Biochemist: The target is a DUF1484 family protein from Enterobacterales, with this sequence: MTDTHATPADSTITIFRDLIASLPFAQLDDIQLCDLGAIAAESVEGLCHGLHYLGDTLQNDVELPQESLSQLGACLNATAHLIPALLEMCEQAERHVRTVTTVSDAPFTTQ

The starting design is a 77-residue minibinder: SLEEILEFIESKAKRRVEGSGYSKDMKKAVYAAVMYSTLMTLAEENGYSIEKIVKLLKEVQKLIEEFIEELEEEEEN

Backbone model:
């Protein structure tokens, strides 16, 4: 309950990862899969814009007290958990969509 | 204000899940994804300080937990 790793942020990120891992992709119809894929892609883009902004801030203005460094670390950890989970959501949605499968008979074996 | 920003973020996420026909699990995932990405997009667009981003992130995570809990308690028999 009030455990040693008592940051709600870490719990929420873990819950989000588990939610994505347990989505019933095979039971979603193509419209839902396309929506999910679009939402995942938009979300990754937004997170990457945020990462770019944080990086620019650090390069240009780095008077960060110790508390701000801890806060930055929390932000980076959250982003590091979210991006891979969202990419997996996007990949799984794409994998299950039947009408968007590229029509390549794969003339190359490298695909 | 932080409250106005949080209202905007939550409103956008709720619009993506309301009337959607999504399952509970899909609603949870979509809501969380939109909440996080909207926050980070706004942070870049408006130049939020790192301190402001972290405050908003903590509140967004709390709202996500509340949304998930509400959906899990909506077992209408």
């Amino acid at each position: 309950m009030t455990d040693t790793h008592a940051t709600p942020a870490d719990s929420t990120i873990t819950i989000f990862r588990d939610l994505i891992a347990s989505l019933p992709f095979a039971q979603l119809d193509d419209i839902q899969l396309c929506d999910l894929g679009a939402i995942a892609a938009e979300s990754v883009e937004g997170l990457c814009h945020g990462l770019h902004y944080l990086g620019d801030t650090l390069q240009n203005d780095v008077e960060l007290p110790q508390e701000s460094l801890s806060q930055l670390g929390a932000c980076l950890n959250a982003t590091a958990h979210l991006i891979p989970a969202l990419l997996e959501m996007c990949e799984q949605a794409e994998r299950h969509v039947r009408t968007v499968t590229t029509v390549s008979d794969a003339p190359f074996t490298t695909q | 204000s932080l409250e106005e920003i949080l209202e905007f973020i939550e409103s956008k996420a709720k619009r993506r899940v309301e009337g959607s026909g999504y399952s509970k699990d899909m609603k949870k995932a979509v809501y969380a994804a939109v909440m996080y990405s909207t926050l980070m997009t706004l942070a870049e667009e408006n130049g939020y300080s790192i301190e402001k981003i972290v405050k908003l992130l903590k509140e967004v995570q709390k709202l996500i937990e509340e949304f998930i809990e509400e959906l899990e308690e909506e077992e209408e028999n």

Structural biologist: Structures and outcomes here are computed rather than measured, with each swap's effect inferred from a score for the predicted interface.

Biochemist: What does Ser37Leu/Glu51Ala do to the binder?

Structural biologist: It is predicted to impair binding. In the parent sequence, Ser37 on helix 2 rests against target Ser43, while Glu51 on helix 3 only grazes target Gln71. The mutant has no reliable placement on the target. Leucine may be too large for serine's space, but the two swaps cannot be judged separately.

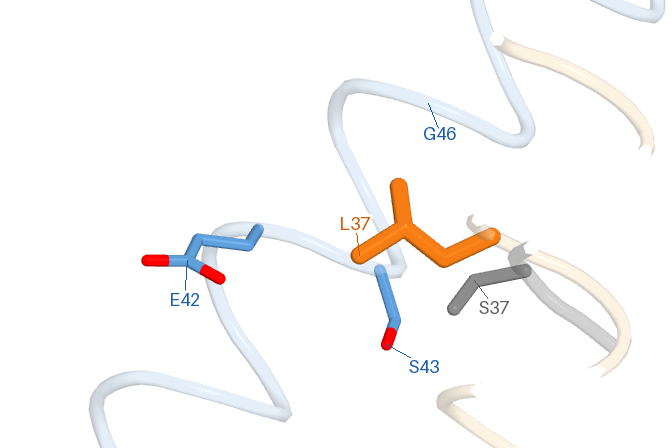
Binder swap Ser37Leu near target Glu42, Ser43 and Gly46, with the old side chain gray, the new one orange and target residues blue. The close-ups each come from a single predicted structure, whose polar contacts are dashed; some don't hold up in repeat predictions, and the text doesn't count them.

Biochemist: How about Gly21Thr/Tyr22Arg?

Structural biologist: That mutant is inferior by the score. In the binder's first loop, Gly21 makes a backbone hydrogen bond to target Gln32, and Tyr22 lies against that glutamine while hydrogen bonding to target Asp35. After the swaps, the binding arrangement is uncertain. The loop may need glycine's flexibility, the aromatic ring, or both.

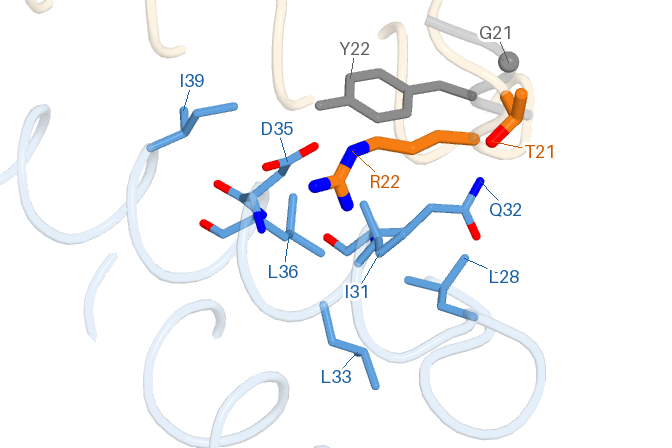
Gly21Thr/Tyr22Arg laid onto the parent's pose, near target Gln32, Asp35 and Leu36.

Biochemist: And Ala33Leu/Ile50Thr?

Structural biologist: The pair is predicted to be harmful. Binder Ala33 sits against target Phe16, with a backbone hydrogen bond to target Ser43, and binder Ile50 nestles among target Thr57, Leu64 and Leu72. No dependable pose emerges for the mutant. Leucine could crowd the first site, and polar threonine probably suits the greasy second site poorly.

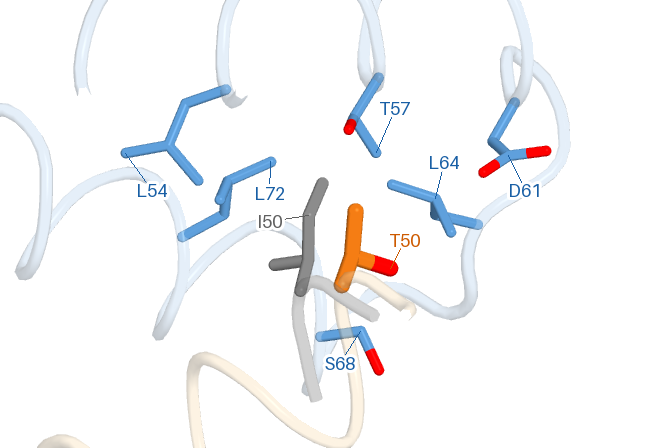
Ile50Thr among target Leu54, Thr57, Leu64 and Leu72.

Biochemist: What happens with Leu57Val/Ile64Val?

Structural biologist: It is predicted to be harmless, with no gain, so the parent sequence stays. On helix 3, Leu57 brushes target Cys75 and Ala78, whereas valine reaches only Cys75. Shortening binder Ile64 removes its steady contact with target Thr12. These contacts apparently contribute little as they stand.

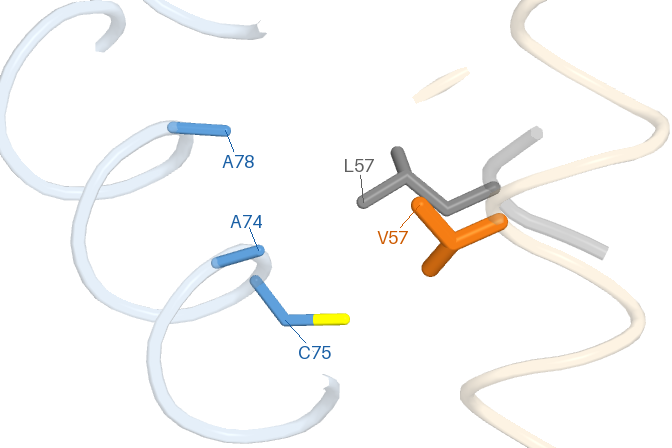
Leu57Val opposite target Ala74, Cys75 and Ala78.

Biochemist: What about Glu51Arg?

Structural biologist: The score is essentially unchanged, and the swap is not kept. Either side chain only skims target Gln71, which may be why reversing the charge matters so little.

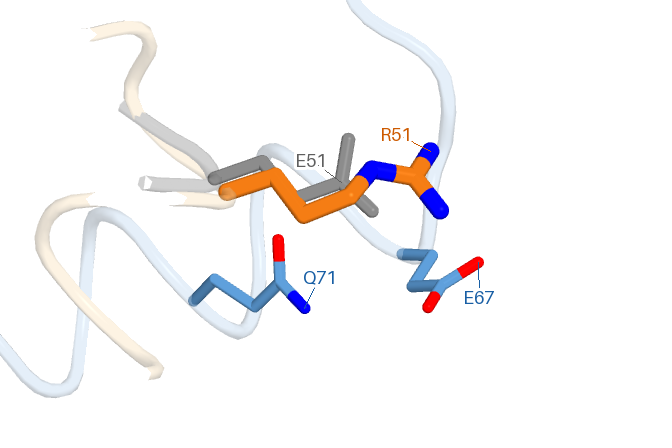
Glu51Arg near target Glu67 and Gln71.

Biochemist: How does Ala43Trp/Tyr48Met fare?

Structural biologist: It is predicted to impair binding. Binder Ala43 lightly touches target Tyr53, and Tyr48, in the binder's second loop, makes a backbone hydrogen bond to the same residue. The mutant cannot be placed with confidence. Tryptophan may not fit where a methyl group sits, though the methionine could also contribute.

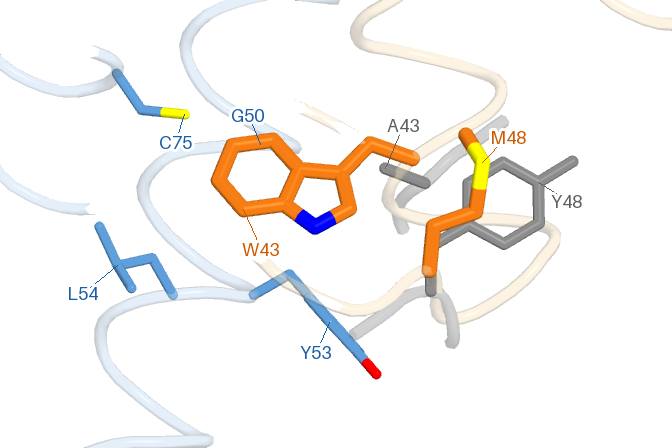
Ala43Trp/Tyr48Met with target Gly50, Tyr53, Leu54 and Cys75.

Biochemist: And Tyr36Val/Glu44Arg?

Structural biologist: By the score, it is inferior. On helix 2, Tyr36 leans on target Leu82, and Glu44 on target His49 and Tyr53. The mutant's pose is too uncertain to show new contacts. Valine lacks tyrosine's reach and arginine brings a long, positively charged chain, so either might be responsible.

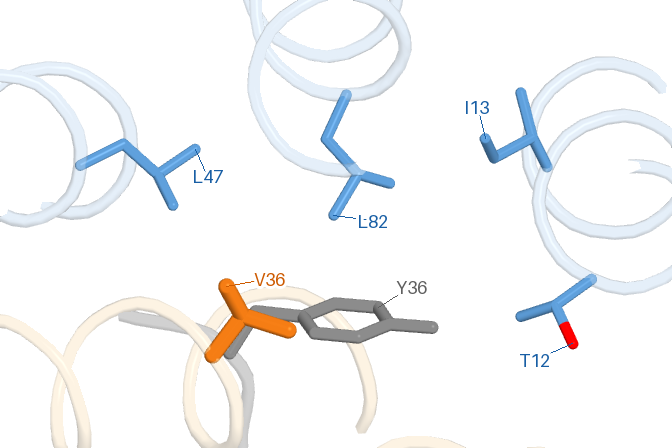
Tyr36Val near target Thr12, Ile13, Leu47 and Leu82.

Biochemist: What does Glu44Ala do?

Structural biologist: It is predicted to improve binding, and this mutant becomes the parent sequence. Alanine still meets target His49 and Tyr53, so that packing needs no carboxylate. Elsewhere, binder Lys58 gains contact with target Pro8. Since position 44 keeps the same partners, the contacts do not clearly explain the benefit.

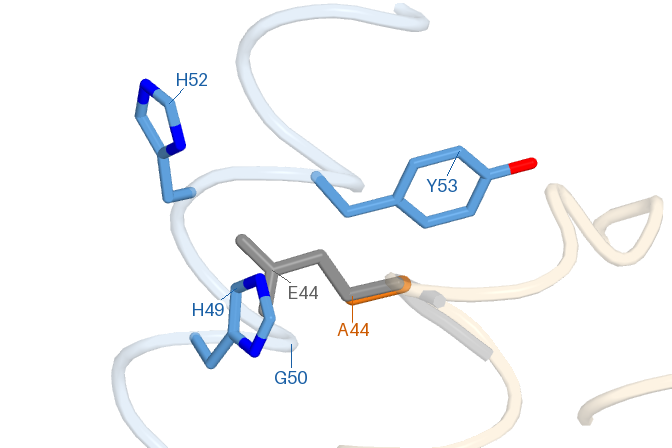
Glu44Ala beside target His49, Gly50, His52 and Tyr53.

Biochemist: How about Gln61Asn/Ile68Glu?

Structural biologist: It is level with the parent sequence by the score, and is set aside. Binder Gln61 hydrogen bonds to target Thr12 and the Pro8 backbone, and contacts target Ala9 and Thr12; the shorter asparagine only grazes those two. Binder Ile68 touches target Leu19, while glutamate finds no steady partner. Binder Met26, Lys28 and Tyr36 also shed contacts, but its Asp25 and Ala29 reach target Leu19, perhaps compensating.

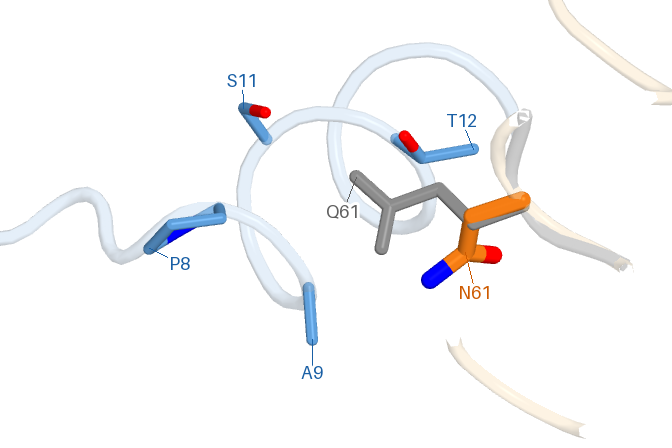
Gln61Asn beside target Pro8, Ala9, Ser11 and Thr12.

Biochemist: What comes of Ala43Tyr/Glu65Asn?

Structural biologist: This pair is predicted to be harmful. Binder Asn65 preserves glutamate's hydrogen bond to target Thr12 and adds packing there. Tyrosine presses against target Gly50, Tyr53 and Leu54, where alanine hardly reaches Tyr53. However, target Tyr53 loses its contact with binder Ala44 and its backbone hydrogen bond with binder Tyr48, and binder Tyr36 leaves target Thr12. As with tryptophan, bulk at 43 plausibly disturbs the surrounding fit.

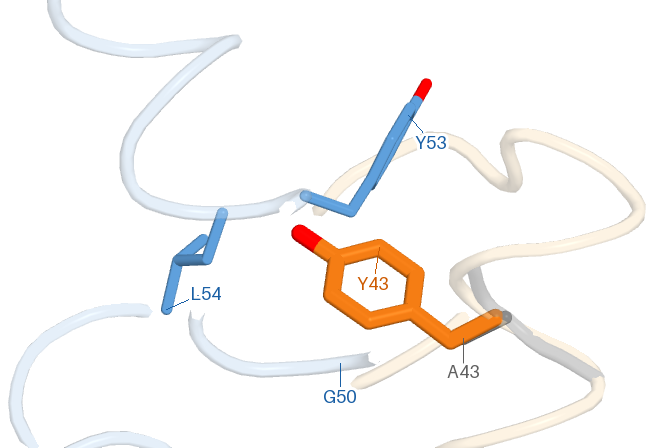
Ala43Tyr against target Gly50, Tyr53 and Leu54.

Biochemist: And Thr41Ala/Leu57Phe?

Structural biologist: That mutant is far superior by the score and becomes the parent sequence. Where binder Leu57 merely brushes target Ala78, phenylalanine lies across target Ala74, Cys75 and Ala78, whose small side chains plausibly leave room for a ring. Binder Thr41 skims target Gly46 and His49, and alanine only Gly46.

Farther away, binder Arg16 gains a salt bridge to target Asp35, binder Ser20 a backbone hydrogen bond to target Gln32, and binder Asp25 contact with target Leu19. Binder Met26 and Lys58 let go of target Gln32 and Pro8, respectively. The ring is an attractive explanation, but the credit belongs to the pair.

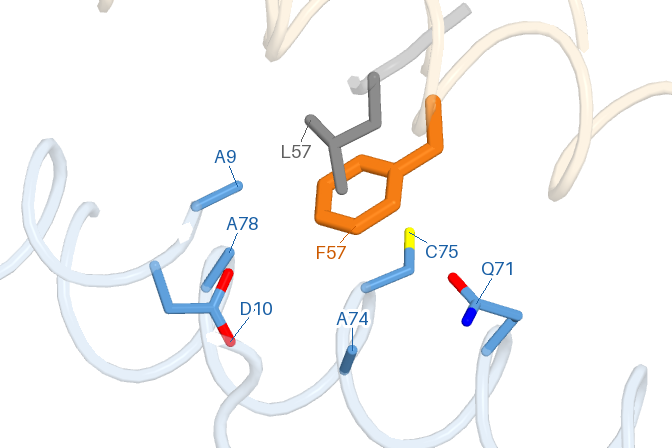
Leu57Phe opposite target Gln71, Ala74, Cys75 and Ala78.

Biochemist: What about Ala33Tyr/Tyr48His?

Structural biologist: It is predicted to impair binding severely. Binder His48 retains the backbone hydrogen bond to target Tyr53. Tyrosine at 33 keeps alanine's partner, target Phe16, and adds target Ile20, Leu86 and Met89, while binder Tyr22 gains target Leu36. Those contacts alone do not explain the drop. Burying a large ring and its hydroxyl may be costly, though histidine is not ruled out.

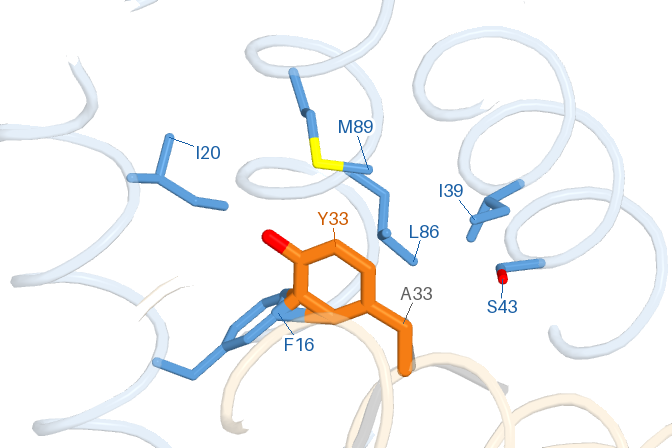
Ala33Tyr among target Phe16, Ile20, Leu86 and Met89.

Biochemist: How does Tyr22Phe compare?

Structural biologist: It is predicted to be harmless, but is not carried forward. Removing the hydroxyl costs the hydrogen bond to target Asp35, yet the ring keeps target Gln32 and spreads over Asp35, Leu36 and Ile39. Binder Ser20 now hydrogen bonds to that aspartate. The hydroxyl therefore seems dispensable.

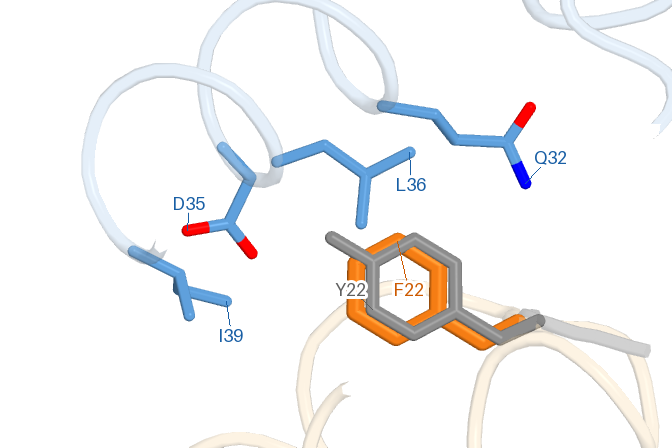
Tyr22Phe beside target Gln32, Asp35, Leu36 and Ile39.

Biochemist: And Ala44Phe/Ile68Tyr?

Structural biologist: The score hardly moves, so the parent sequence stands. Phenylalanine meets target His49 and Tyr53, just as alanine does. Tyrosine reaches target Ile15, where binder Ile68 currently has no steady contact. Both positions appear to have room for a ring without rewarding it.

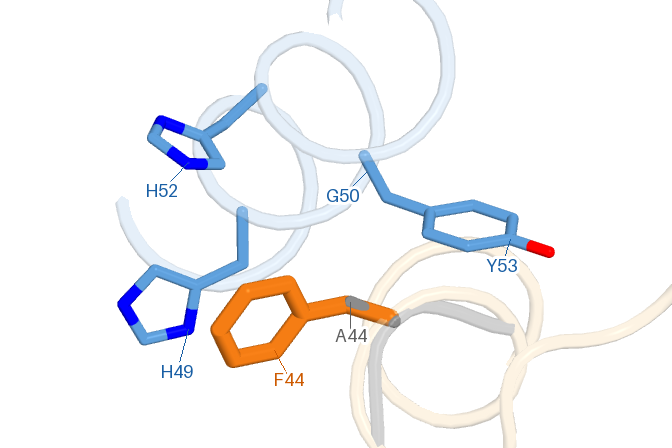
Ala44Phe near target His49, His52 and Tyr53.

Biochemist: What happens with Met26Ile/Ala44Glu?

Structural biologist: It is predicted to be neutral and is not adopted. On helix 2, Met26 contacts target Leu23, Leu28 and Leu36, and isoleucine keeps the first two. Glutamate retains target His49 and Tyr53, and binder Ser20 gains a hydrogen bond to target Asp35. Since glutamate returns without evident cost, alanine's earlier advantage may depend on context or be offset here by isoleucine.

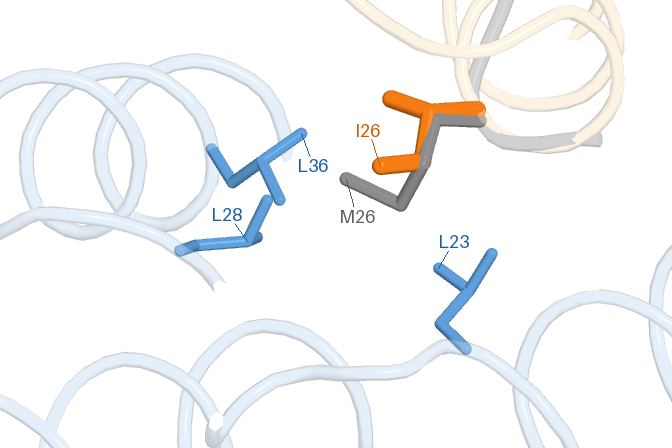
Met26Ile among target Leu23, Leu28 and Leu36.

Biochemist: How about Met26Val/Ala32Ile?

Structural biologist: Together they are predicted to be helpful, and both enter the parent sequence. Valine holds target Leu23 and Leu36 while giving up Leu28. Isoleucine, like alanine, meets target Phe16, but offers it more hydrophobic surface. Binder Tyr22 gains target Leu36, binder Ala29 gains target Leu19, and binder Tyr36 hydrogen bonds to target Thr12. Shrinking one side chain while enlarging another may seat helix 2 more snugly.

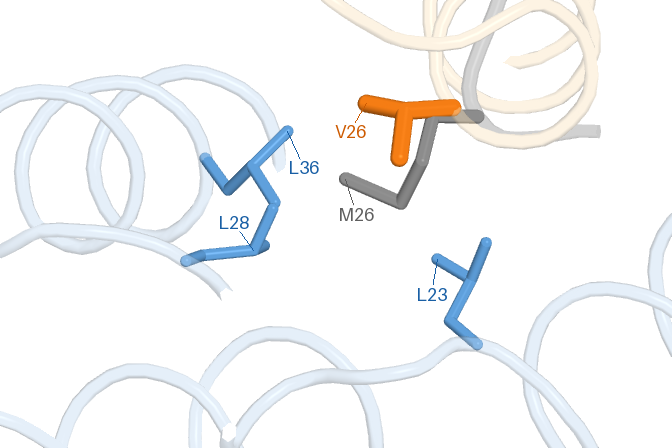
Met26Val among target Leu23, Leu28 and Leu36.

Biochemist: What does Lys28Met/Ile32Phe do?

Structural biologist: It is inferior by the score. Methionine keeps lysine's contact with target Leu19. Phenylalanine extends beyond target Phe16 to Thr12, Ile13 and Leu82, but binder Ala29 loses its hold on target Phe16. The ring may be oversized, or losing lysine's charge may matter.

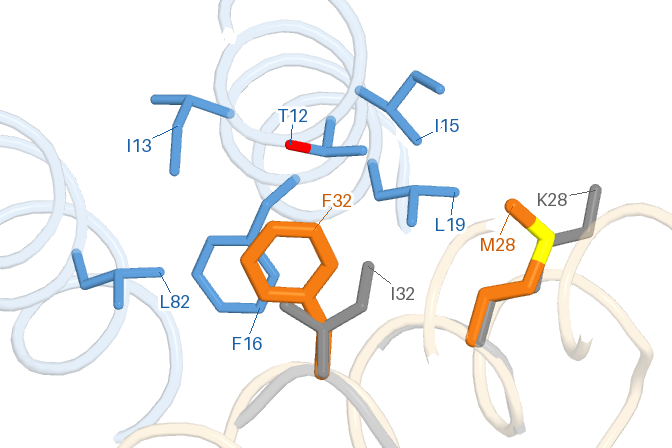
Lys28Met/Ile32Phe near target Thr12, Ile13, Phe16, Leu19 and Leu82.

Biochemist: And Lys58Asn?

Structural biologist: Predicted binding is about the same, so lysine stays. Both residues make only glancing contact with target Gln71, suggesting that this helix 3 position is peripheral.

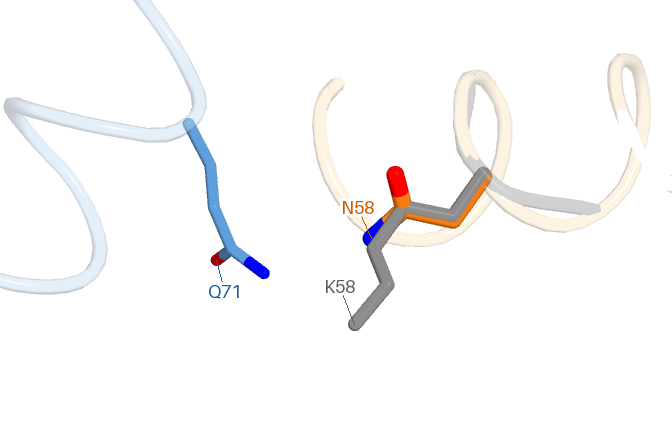
Lys58Asn beside target Gln71.

Biochemist: How does Arg16Asn/Lys58Tyr fare?

Structural biologist: The pair is predicted to be harmless, without earning a place in the parent sequence. On helix 1, Arg16 forms salt bridges with target Asp35 and Glu42 and rests on target Ile39; asparagine only grazes Ile39. Binder Tyr22 and Gln61 also lose contacts. Meanwhile, tyrosine settles against target Gln71 and binder Ile50 gains target Leu54. Either the new packing compensates or the salt bridges contribute little.

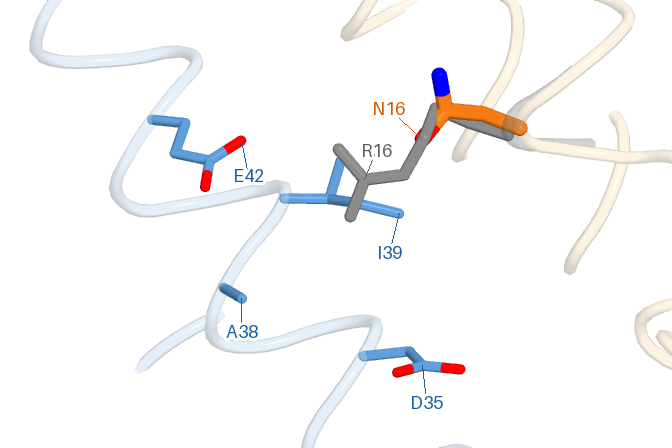
Arg16Asn near target Asp35, Ala38, Ile39 and Glu42.

Biochemist: Which design is best overall?

Structural biologist: The one carrying Met26Val/Ala32Ile/Thr41Ala/Glu44Ala/Leu57Phe. It is far superior to the start by the score, and its interface is predicted with confidence. Its sequence is: SLEEILEFIESKAKRRVEGSGYSKDVKKAVYIAVMYSTLMALAAENGYSIEKIVKLFKEVQKLIEEFIEELEEEEEN

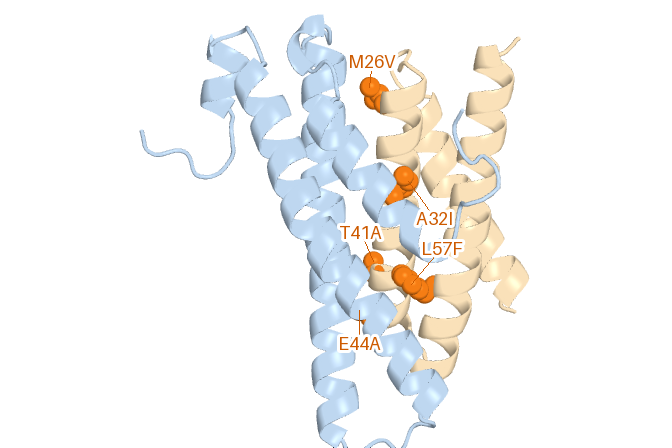
The whole final complex, with the target pale blue, the binder pale orange and side chains that differ from the start as orange spheres.

Biochemist: So what does this target want from a binder?

Structural biologist: The predictions favor hydrophobic side chains of well-matched size along binder helices 2 and 3. That means an aromatic ring at 57 over target Ala74, Cys75 and Ala78, together with alanine at 41. It also means isoleucine at 32 against target Phe16, together with valine at 26 against target Leu23 and Leu36. The evidence supports each as a pair. Alanine suits 44, although that position later looks tolerant.

Around these, the favored binder keeps a ring at 22 by target Gln32, Tyr36 by target Thr12 and Leu82, Met40 against target Leu47 and Leu51, and Ile50 against target Leu64 and Leu72. Its Gly47 and Tyr48 hold target Tyr53 through backbone hydrogen bonds. Binder positions 51, 58, 64 and 68 seem more forgiving.

The predictions argue against bulk at binder positions 33, 37 and 43, phenylalanine at 32, and giving up the rings at 22 and 36 or the hydrophobic side chain at 50, though each warning comes from paired swaps. Extra contacts alone are a poor guide here, especially when a larger side chain makes them at its neighbors' expense.